Interviewer: The target is a DUF1508 domain-containing protein from Nisaea, possibly a single domain of it: MIEIYIECWASPDGIRYPWSIWQDGRQVDSSHATSLYENPDEAEEAARKYCNDVLKTSPSNVVRL

The starting binder is an antibody Fv: VH: EVQLQQSGAELVRPGALVKLSCKASGFSITGKFVHWVKQRPEQGLEWIGWIDTGNGEAIYDPRFRGKASITADTSSNTAYLQLSSLTSEDAAVYYCATIGSSDGRARLYWGQGTTLTVSA VL: DIQMTQSPSSLFASLGGKVTITCKASQDIKNQLAWFQHKPGKGPRLLIHYASKLQPGIPSRFSGSGSGRDYSFSISNLEPEDIATYYCLQSWSPKTFGGGTKLEIK

Folding the sequences together gives this model.
Amino acid sequence: MIEIYIECWASPDGIRYPWSIWQDGRQVDSSHATSLYENPDEAEEAARKYCNDVLKTSPSNVVRL
Amino acid sequence: EVQLQQSGAELVRPGALVKLSCKASGFSITGKFVHWVKQRPEQGLEWIGWIDTGNGEAIYDPRFRGKASITADTSSNTAYLQLSSLTSEDAAVYYCATIGSSDGRARLYWGQGTTLTVSA
Amino acid sequence: DIQMTQSPSSLFASLGGKVTITCKASQDIKNQLAWFQHKPGKGPRLLIHYASKLQPGIPSRFSGSGSGRDYSFSISNLEPEDIATYYCLQSWSPKTFGGGTKLEIK
Repeated sequence: MIEIYIECWASPDGIRYPWSIWQDGRQVDSSHATSLYENPDEAEEAARKYCNDVLKTSPSNVVRL
Repeated sequence: EVQLQQSGAELVRPGALVKLSCKASGFSITGKFVHWVKQRPEQGLEWIGWIDTGNGEAIYDPRFRGKASITADTSSNTAYLQLSSLTSEDAAVYYCATIGSSDGRARLYWGQGTTLTVSA
Repeated sequence: DIQMTQSPSSLFASLGGKVTITCKASQDIKNQLAWFQHKPGKGPRLLIHYASKLQPGIPSRFSGSGSGRDYSFSISNLEPEDIATYYCLQSWSPKTFGGGTKLEIK
């Protein structure tokens, strides 16, 4: 079970879209504060690329908070 | 068992400062995003801000800049919310939240809440 | 800031019945809307995200719909455990919650 969480936060430099990736309930990767995305779709694309390239599977659930 | 355990109720005077805590059990907060949320009586929930415990960076909603300070101590597995210059508007229940594990799934966990009362 | 107007502020309903709660955003939020259940003494519980997507493990009697600025949340076949306050949350822009809807069941 692969799950992605994408969040949306205000910052002095604009809106941040941090993400985290979870495999069977364990966090296996996350973005950091330096990650700059134009919108939540770009953040999701980056997280999905990790799933495809490293975990070799698609996420089962993508949650935007 | 995964839990977020928050510090107990606080009764404070106007103008004071308070520091609320949120301790994780059953998982490490290192490398997690920990959130703080305010709930006032008869009102909705307000998101205060969050901290990336991987690098210590905290980010705040504009309404809480200058009011709130969010920190974490990964060695004690605890996140903190400090509120300064307290007024009656700060009387609320405060929640911490983070994504943790339950039954092999990632879930948004919340602490039980900490009640802050500000008395004249 | 995006304002979320949630209605009604409170509801009474019968067991086995159905209720509907609405949230209206001050601007288009591109379906970036979640619904939470909150019971006293506990943290909120995420039920629905992206307007209509049910979180794993949440009963199918919970549902959500809508787009643009106008969103709805429904509970069918009401059970005693559904007594709670319900909140919408937009996440298109920096997070803002609706005012909440307190549900009581007779």

Where does it sit?

Designer: Every structure and outcome here is computed, not measured. Numbering is sequential along each chain; H: and L: mark the binder's heavy and light chains, and unprefixed residues are the target's. The heavy chain covers Tyr5, Trp9, Pro18 and Trp22 and reaches the loop at Gly25. The light chain holds the C-terminal stretch, Asn61 to Leu65.

Interviewer: What does H:F33Y do in CDR-H1?

Designer: It ranks worse. Tyrosine keeps phenylalanine's packing on Pro18 and adds hydrogen bonds to the Trp19 and His32 backbones. However, the distant bond from L:Gln55 to Asn61 disappears, so new bonds need not mean a net gain.

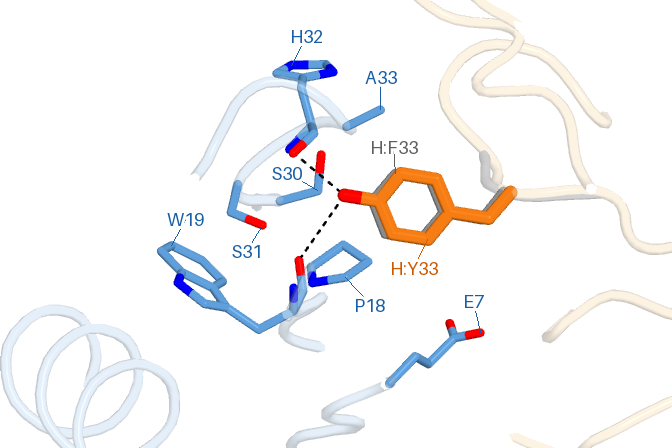
H:F33Y near Pro18, Trp19 and His32, with the old side chain gray, the new one orange and target residues blue. These views use one predicted model apiece and draw its polar contacts as dashes; the text counts only contacts that most of the models share.

Interviewer: And L:K95F, in CDR-L3?

Designer: The modelled interaction gets weaker. Both side chains pack against Trp9 and Leu65, but only lysine hydrogen-bonds to the Cys8 and Leu65 backbones. This spot seems to need a polar tip.

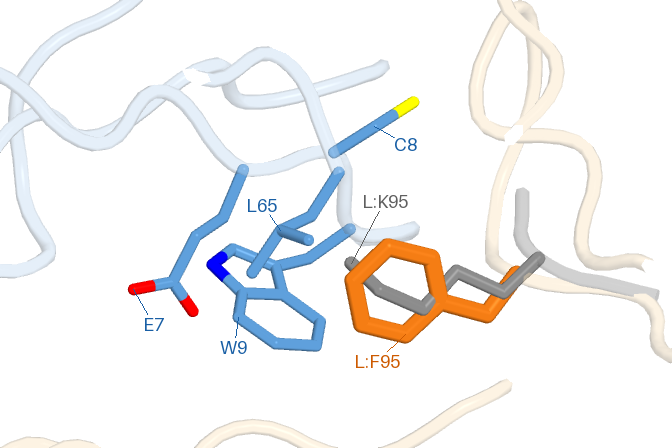
L:K95F among Glu7, Cys8, Trp9 and Leu65.

Interviewer: How about H:G31R+H:G100S+H:R107D?

Designer: The ranking is essentially unchanged. H:31 in CDR-H1 bonds to Gln27 through its backbone, which arginine also supplies. The two CDR-H3 positions only graze Trp22 and Tyr5, before and after.

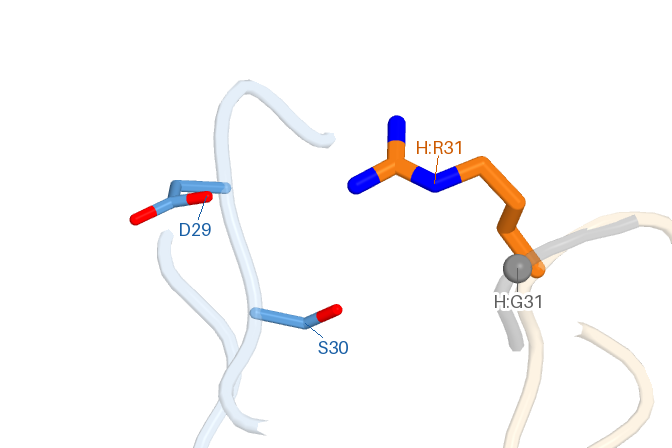
H:G31R near Asp29 and Ser30.

Interviewer: What about L:Q55E, in CDR-L2?

Designer: This mutant ranks worse. Glutamine's hydrogen bond to Asn61 goes, as does the bond from L:His49 to the Val62 backbone. Glutamate is similar in shape but cannot donate a hydrogen bond, which may explain the loss.

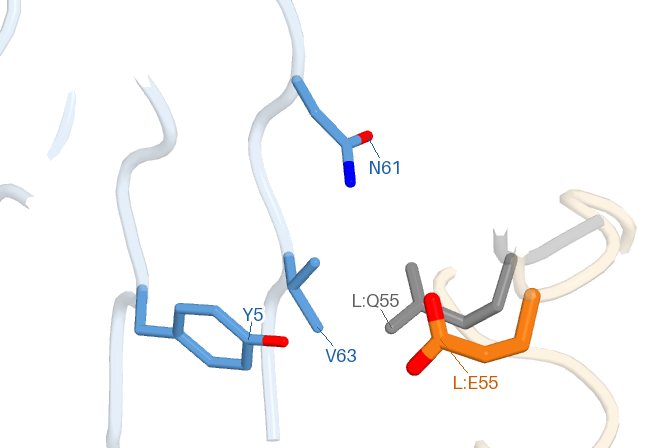
L:Q55E beside Tyr5, Asn61 and Val63.

Interviewer: And L:P56R+L:S91K+L:P94D?

Designer: It ranks far worse, with no reliable bound arrangement. Originally L:Pro56 in CDR-L2 rests on Asn61, while in CDR-L3, L:Ser91 meets Leu65 and L:Pro94 meets Ala10 and Ile15. Charges may suit these largely nonpolar contacts poorly, but no single edit can be blamed.

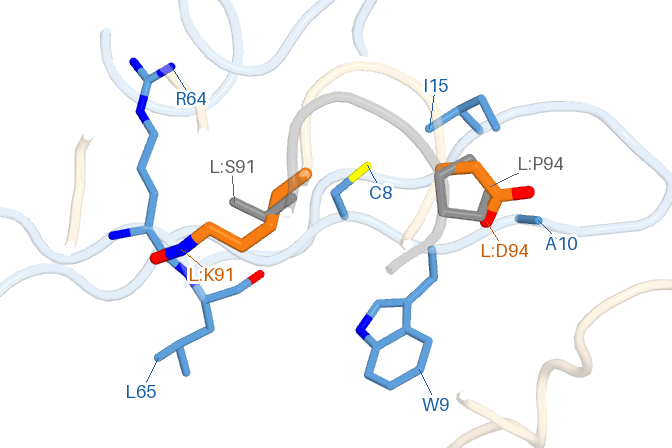
L:S91K+L:P94D near Ala10, Ile15 and Leu65.

Interviewer: What happens with H:E57L in CDR-H2?

Designer: The ranking holds about level. A salt bridge to Arg16 gives way to packing on Ala33, so the bridge appears replaceable. The starting Fv remains the best design so far.

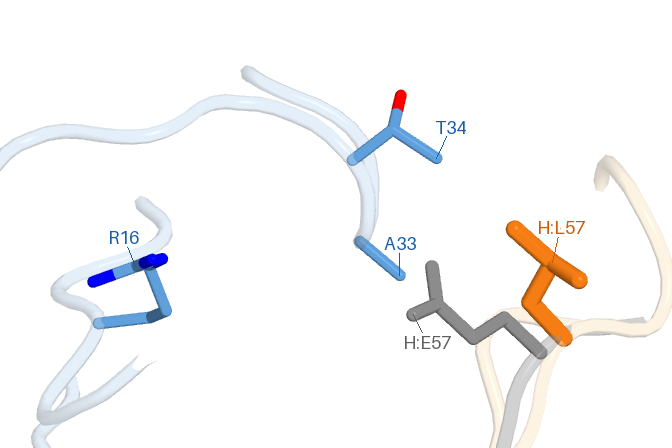
H:E57L with Arg16, Ala33 and Thr34.

Interviewer: And H:S101N, in CDR-H3?

Designer: The modelled interaction gets stronger, and the edit is kept. Serine bonds to the Gly25 backbone, whereas the longer asparagine lies against Arg26. The loop's backbone pairing shifts too: H:Ser102 now bonds to Gly25, and H:Gly104 moves from Gly25 to Asp24. That arrangement plausibly fits the target's loop better.

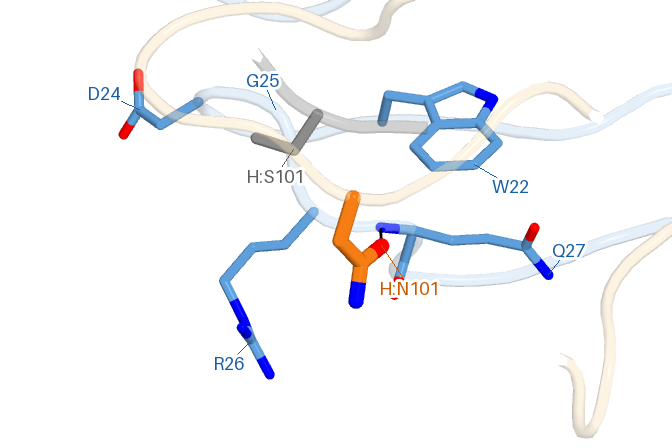
H:S101N beside Gly25, Arg26 and Gln27.

Interviewer: On that design, what does H:F33Y+H:D52Y+H:S102D do?

Designer: It ranks worse. H:Tyr33 only skims Pro18, Ser30 and His32, where phenylalanine packs. In CDR-H2, H:Tyr52 leans on His32 but loses aspartate's hydrogen bonds to His32 and Ala33. H:Asp102 gives up the Gly25 bond, and H:Trp50 loses Pro18 and Ala33. Any of these could contribute.

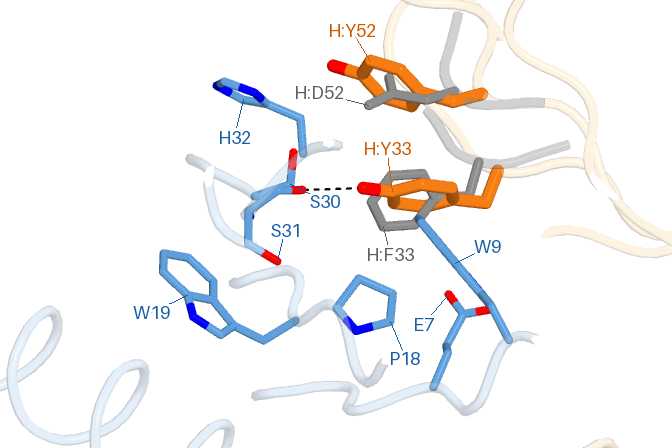
H:F33Y+H:D52Y around Pro18, Ser30 and His32.

Interviewer: And H:F33Y+H:W50M+L:P94L?

Designer: This one ranks better and becomes the best design so far. H:Tyr33 packs against Glu7, Trp9 and Pro18 and bonds to the Ala33 backbone. Methionine at H:50 in CDR-H2 keeps only tryptophan's Trp9 contact, while H:Asp52 and H:Ile59 now reach Trp9 too. L:Leu94 touches Ala10 and Ile15 more lightly than proline. Removing the bulky tryptophan may make room for tyrosine, though the edits arrive together.

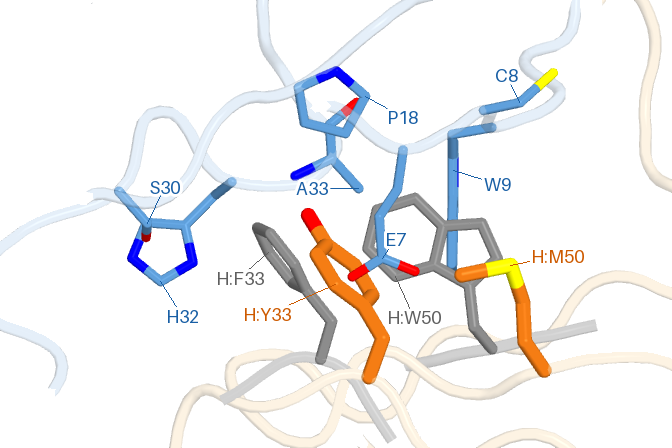
H:F33Y+H:W50M with Glu7, Trp9, Pro18 and Ala33.

Interviewer: What of H:I99T+H:A106T+L:P56T?

Designer: The mutant ranks far worse, and its placement on the target is uncertain. In CDR-H3, H:Ile99 and H:Ala106 normally cover Tyr5 and Trp22, and the alanine's backbone bonds to Glu3. Threonines may be too polar for that aromatic patch, but losing L:Pro56 from Asn61 could also matter.

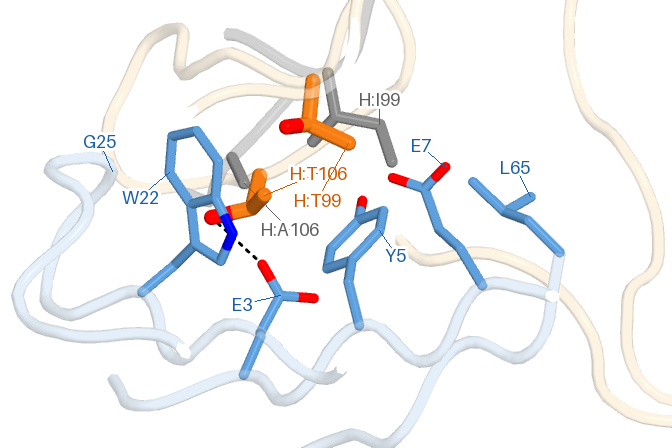
H:I99T+H:A106T near Glu3, Tyr5 and Trp22.

Interviewer: How does H:N101D fare?

Designer: The modelled interaction weakens. Both residues pack on Arg26 and bond to the Gln27 backbone, so the contacts don't explain it. A nearby arginine is no guarantee that an acid helps.

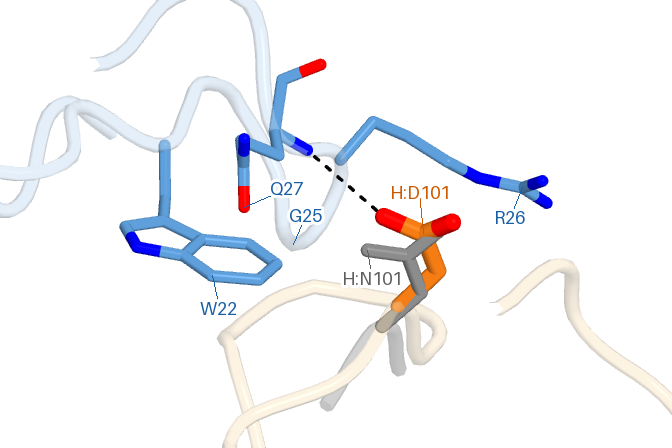
H:N101D beside Arg26 and Gln27.

Interviewer: And L:L94V?

Designer: It ranks worse, even though valine sits more firmly on Ala10. Elsewhere, H:Tyr33 loses Glu7 and H:Asp52 loses Trp9, while H:His35 and H:Trp47 regain Trp9. The effect may be indirect, through repacking around Trp9.

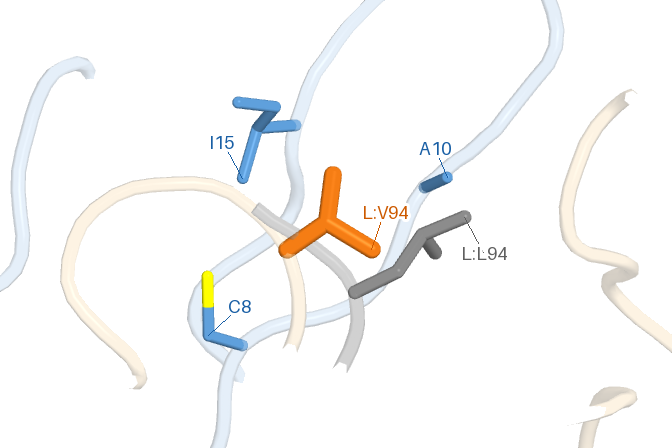
L:L94V near Cys8, Ala10 and Ile15.

Interviewer: What about H:N101S?

Designer: The modelled interaction gets far weaker. Serine returns to Gly25, abandoning Arg26 and Gln27, and the bonds from H:Ser102 to Gly25 and H:Gly104 to Asp24 vanish. This supports the idea that asparagine sets the loop's pairing.

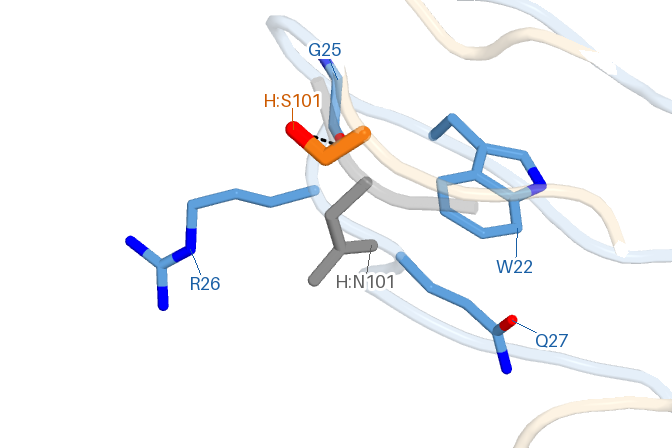
H:N101S with Gly25, Arg26 and Gln27.

Interviewer: And H:G31K?

Designer: It ranks worse. The backbone bond to Gln27 persists and lysine finds no partner, so the contacts leave the drop unexplained.

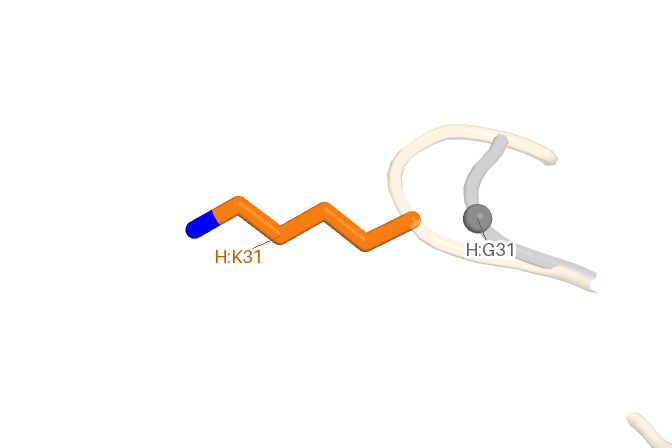
H:G31K, with no target residue close enough to draw.

Interviewer: What does H:D52Y do alone?

Designer: It ranks far better and is carried forward. Aspartate touches Trp9 and bonds to the Ala33 backbone; tyrosine instead packs against both Trp9 and His32, and H:Tyr33 gains a hydrogen bond to His32. An aromatic ring seems well suited to these two target rings. The earlier mutant containing this edit also has H:Trp50, L:Pro94 and H:Asp102, so the surroundings probably matter.

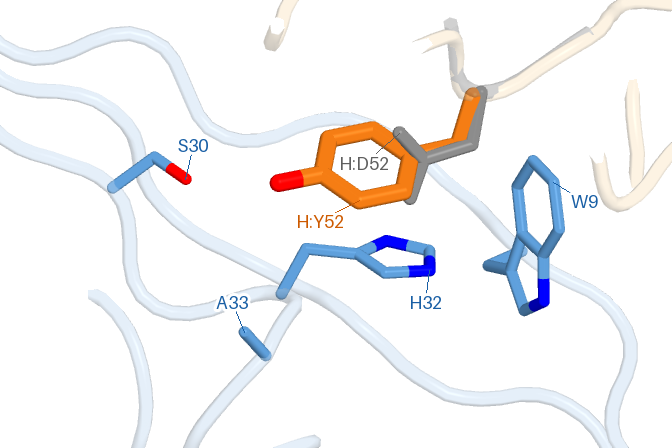
H:D52Y with Trp9, His32 and Ala33.

Interviewer: And H:G31L+H:E57D+L:L94G?

Designer: The ranking stays about the same, so none of these is kept. H:31 retains its backbone bond to Gln27, and either acid at H:57 packs on Trp9. Glycine loses leucine's Ile15 contact, perhaps offset by a new salt bridge from L:Lys95 to Glu7.

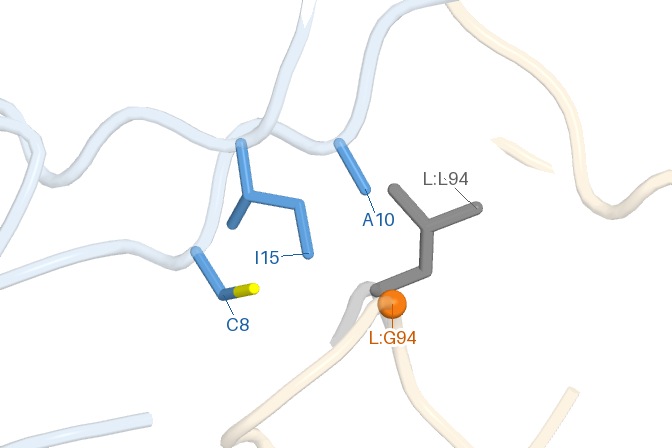
L:L94G near Cys8, Ala10 and Ile15.

Interviewer: Which design is best overall?

Designer: The one carrying H:F33Y+H:W50M+H:D52Y+H:S101N+L:P94L, which ranks far better than the start and has a confidently predicted interface: VH: EVQLQQSGAELVRPGALVKLSCKASGFSITGKYVHWVKQRPEQGLEWIGMIYTGNGEAIYDPRFRGKASITADTSSNTAYLQLSSLTSEDAAVYYCATIGNSDGRARLYWGQGTTLTVSA VL: DIQMTQSPSSLFASLGGKVTITCKASQDIKNQLAWFQHKPGKGPRLLIHYASKLQPGIPSRFSGSGSGRDYSFSISNLEPEDIATYYCLQSWSLKTFGGGTKLEIK

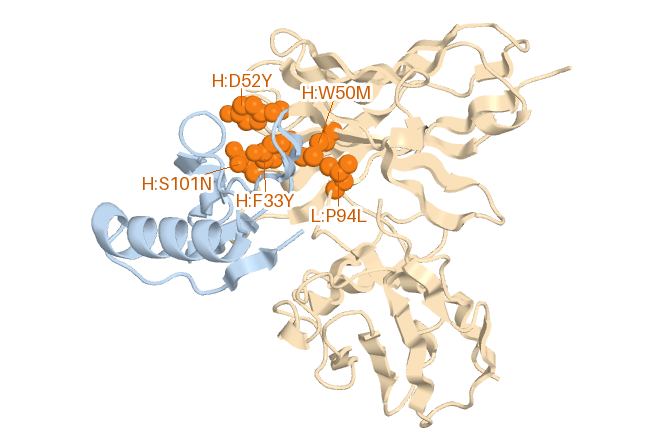
The final complex, with the target pale blue, the binder pale orange and the changed side chains as orange spheres.

Interviewer: So what does this target want from a binder?

Designer: The predictions favor tyrosines at H:33 and H:52 around Trp9 and His32, in combination with methionine at H:50 and leucine at L:94. At H:101 they favor asparagine over serine or aspartate, with the CDR-H3 backbone paired to Asp24 and Gly25. They support keeping nonpolar H:Ile99 and H:Ala106 over Tyr5 and Trp22, and hydrogen-bond donors at L:55 and L:95 for Asn61 and Leu65. H:57 looks tolerant.

They disfavor lysine at H:31, valine at L:94 and tyrosine at H:33 without its accompanying edits. The grouped charges at L:56, L:91 and L:94, and the grouped threonines at H:99, H:106 and L:56, are also best avoided.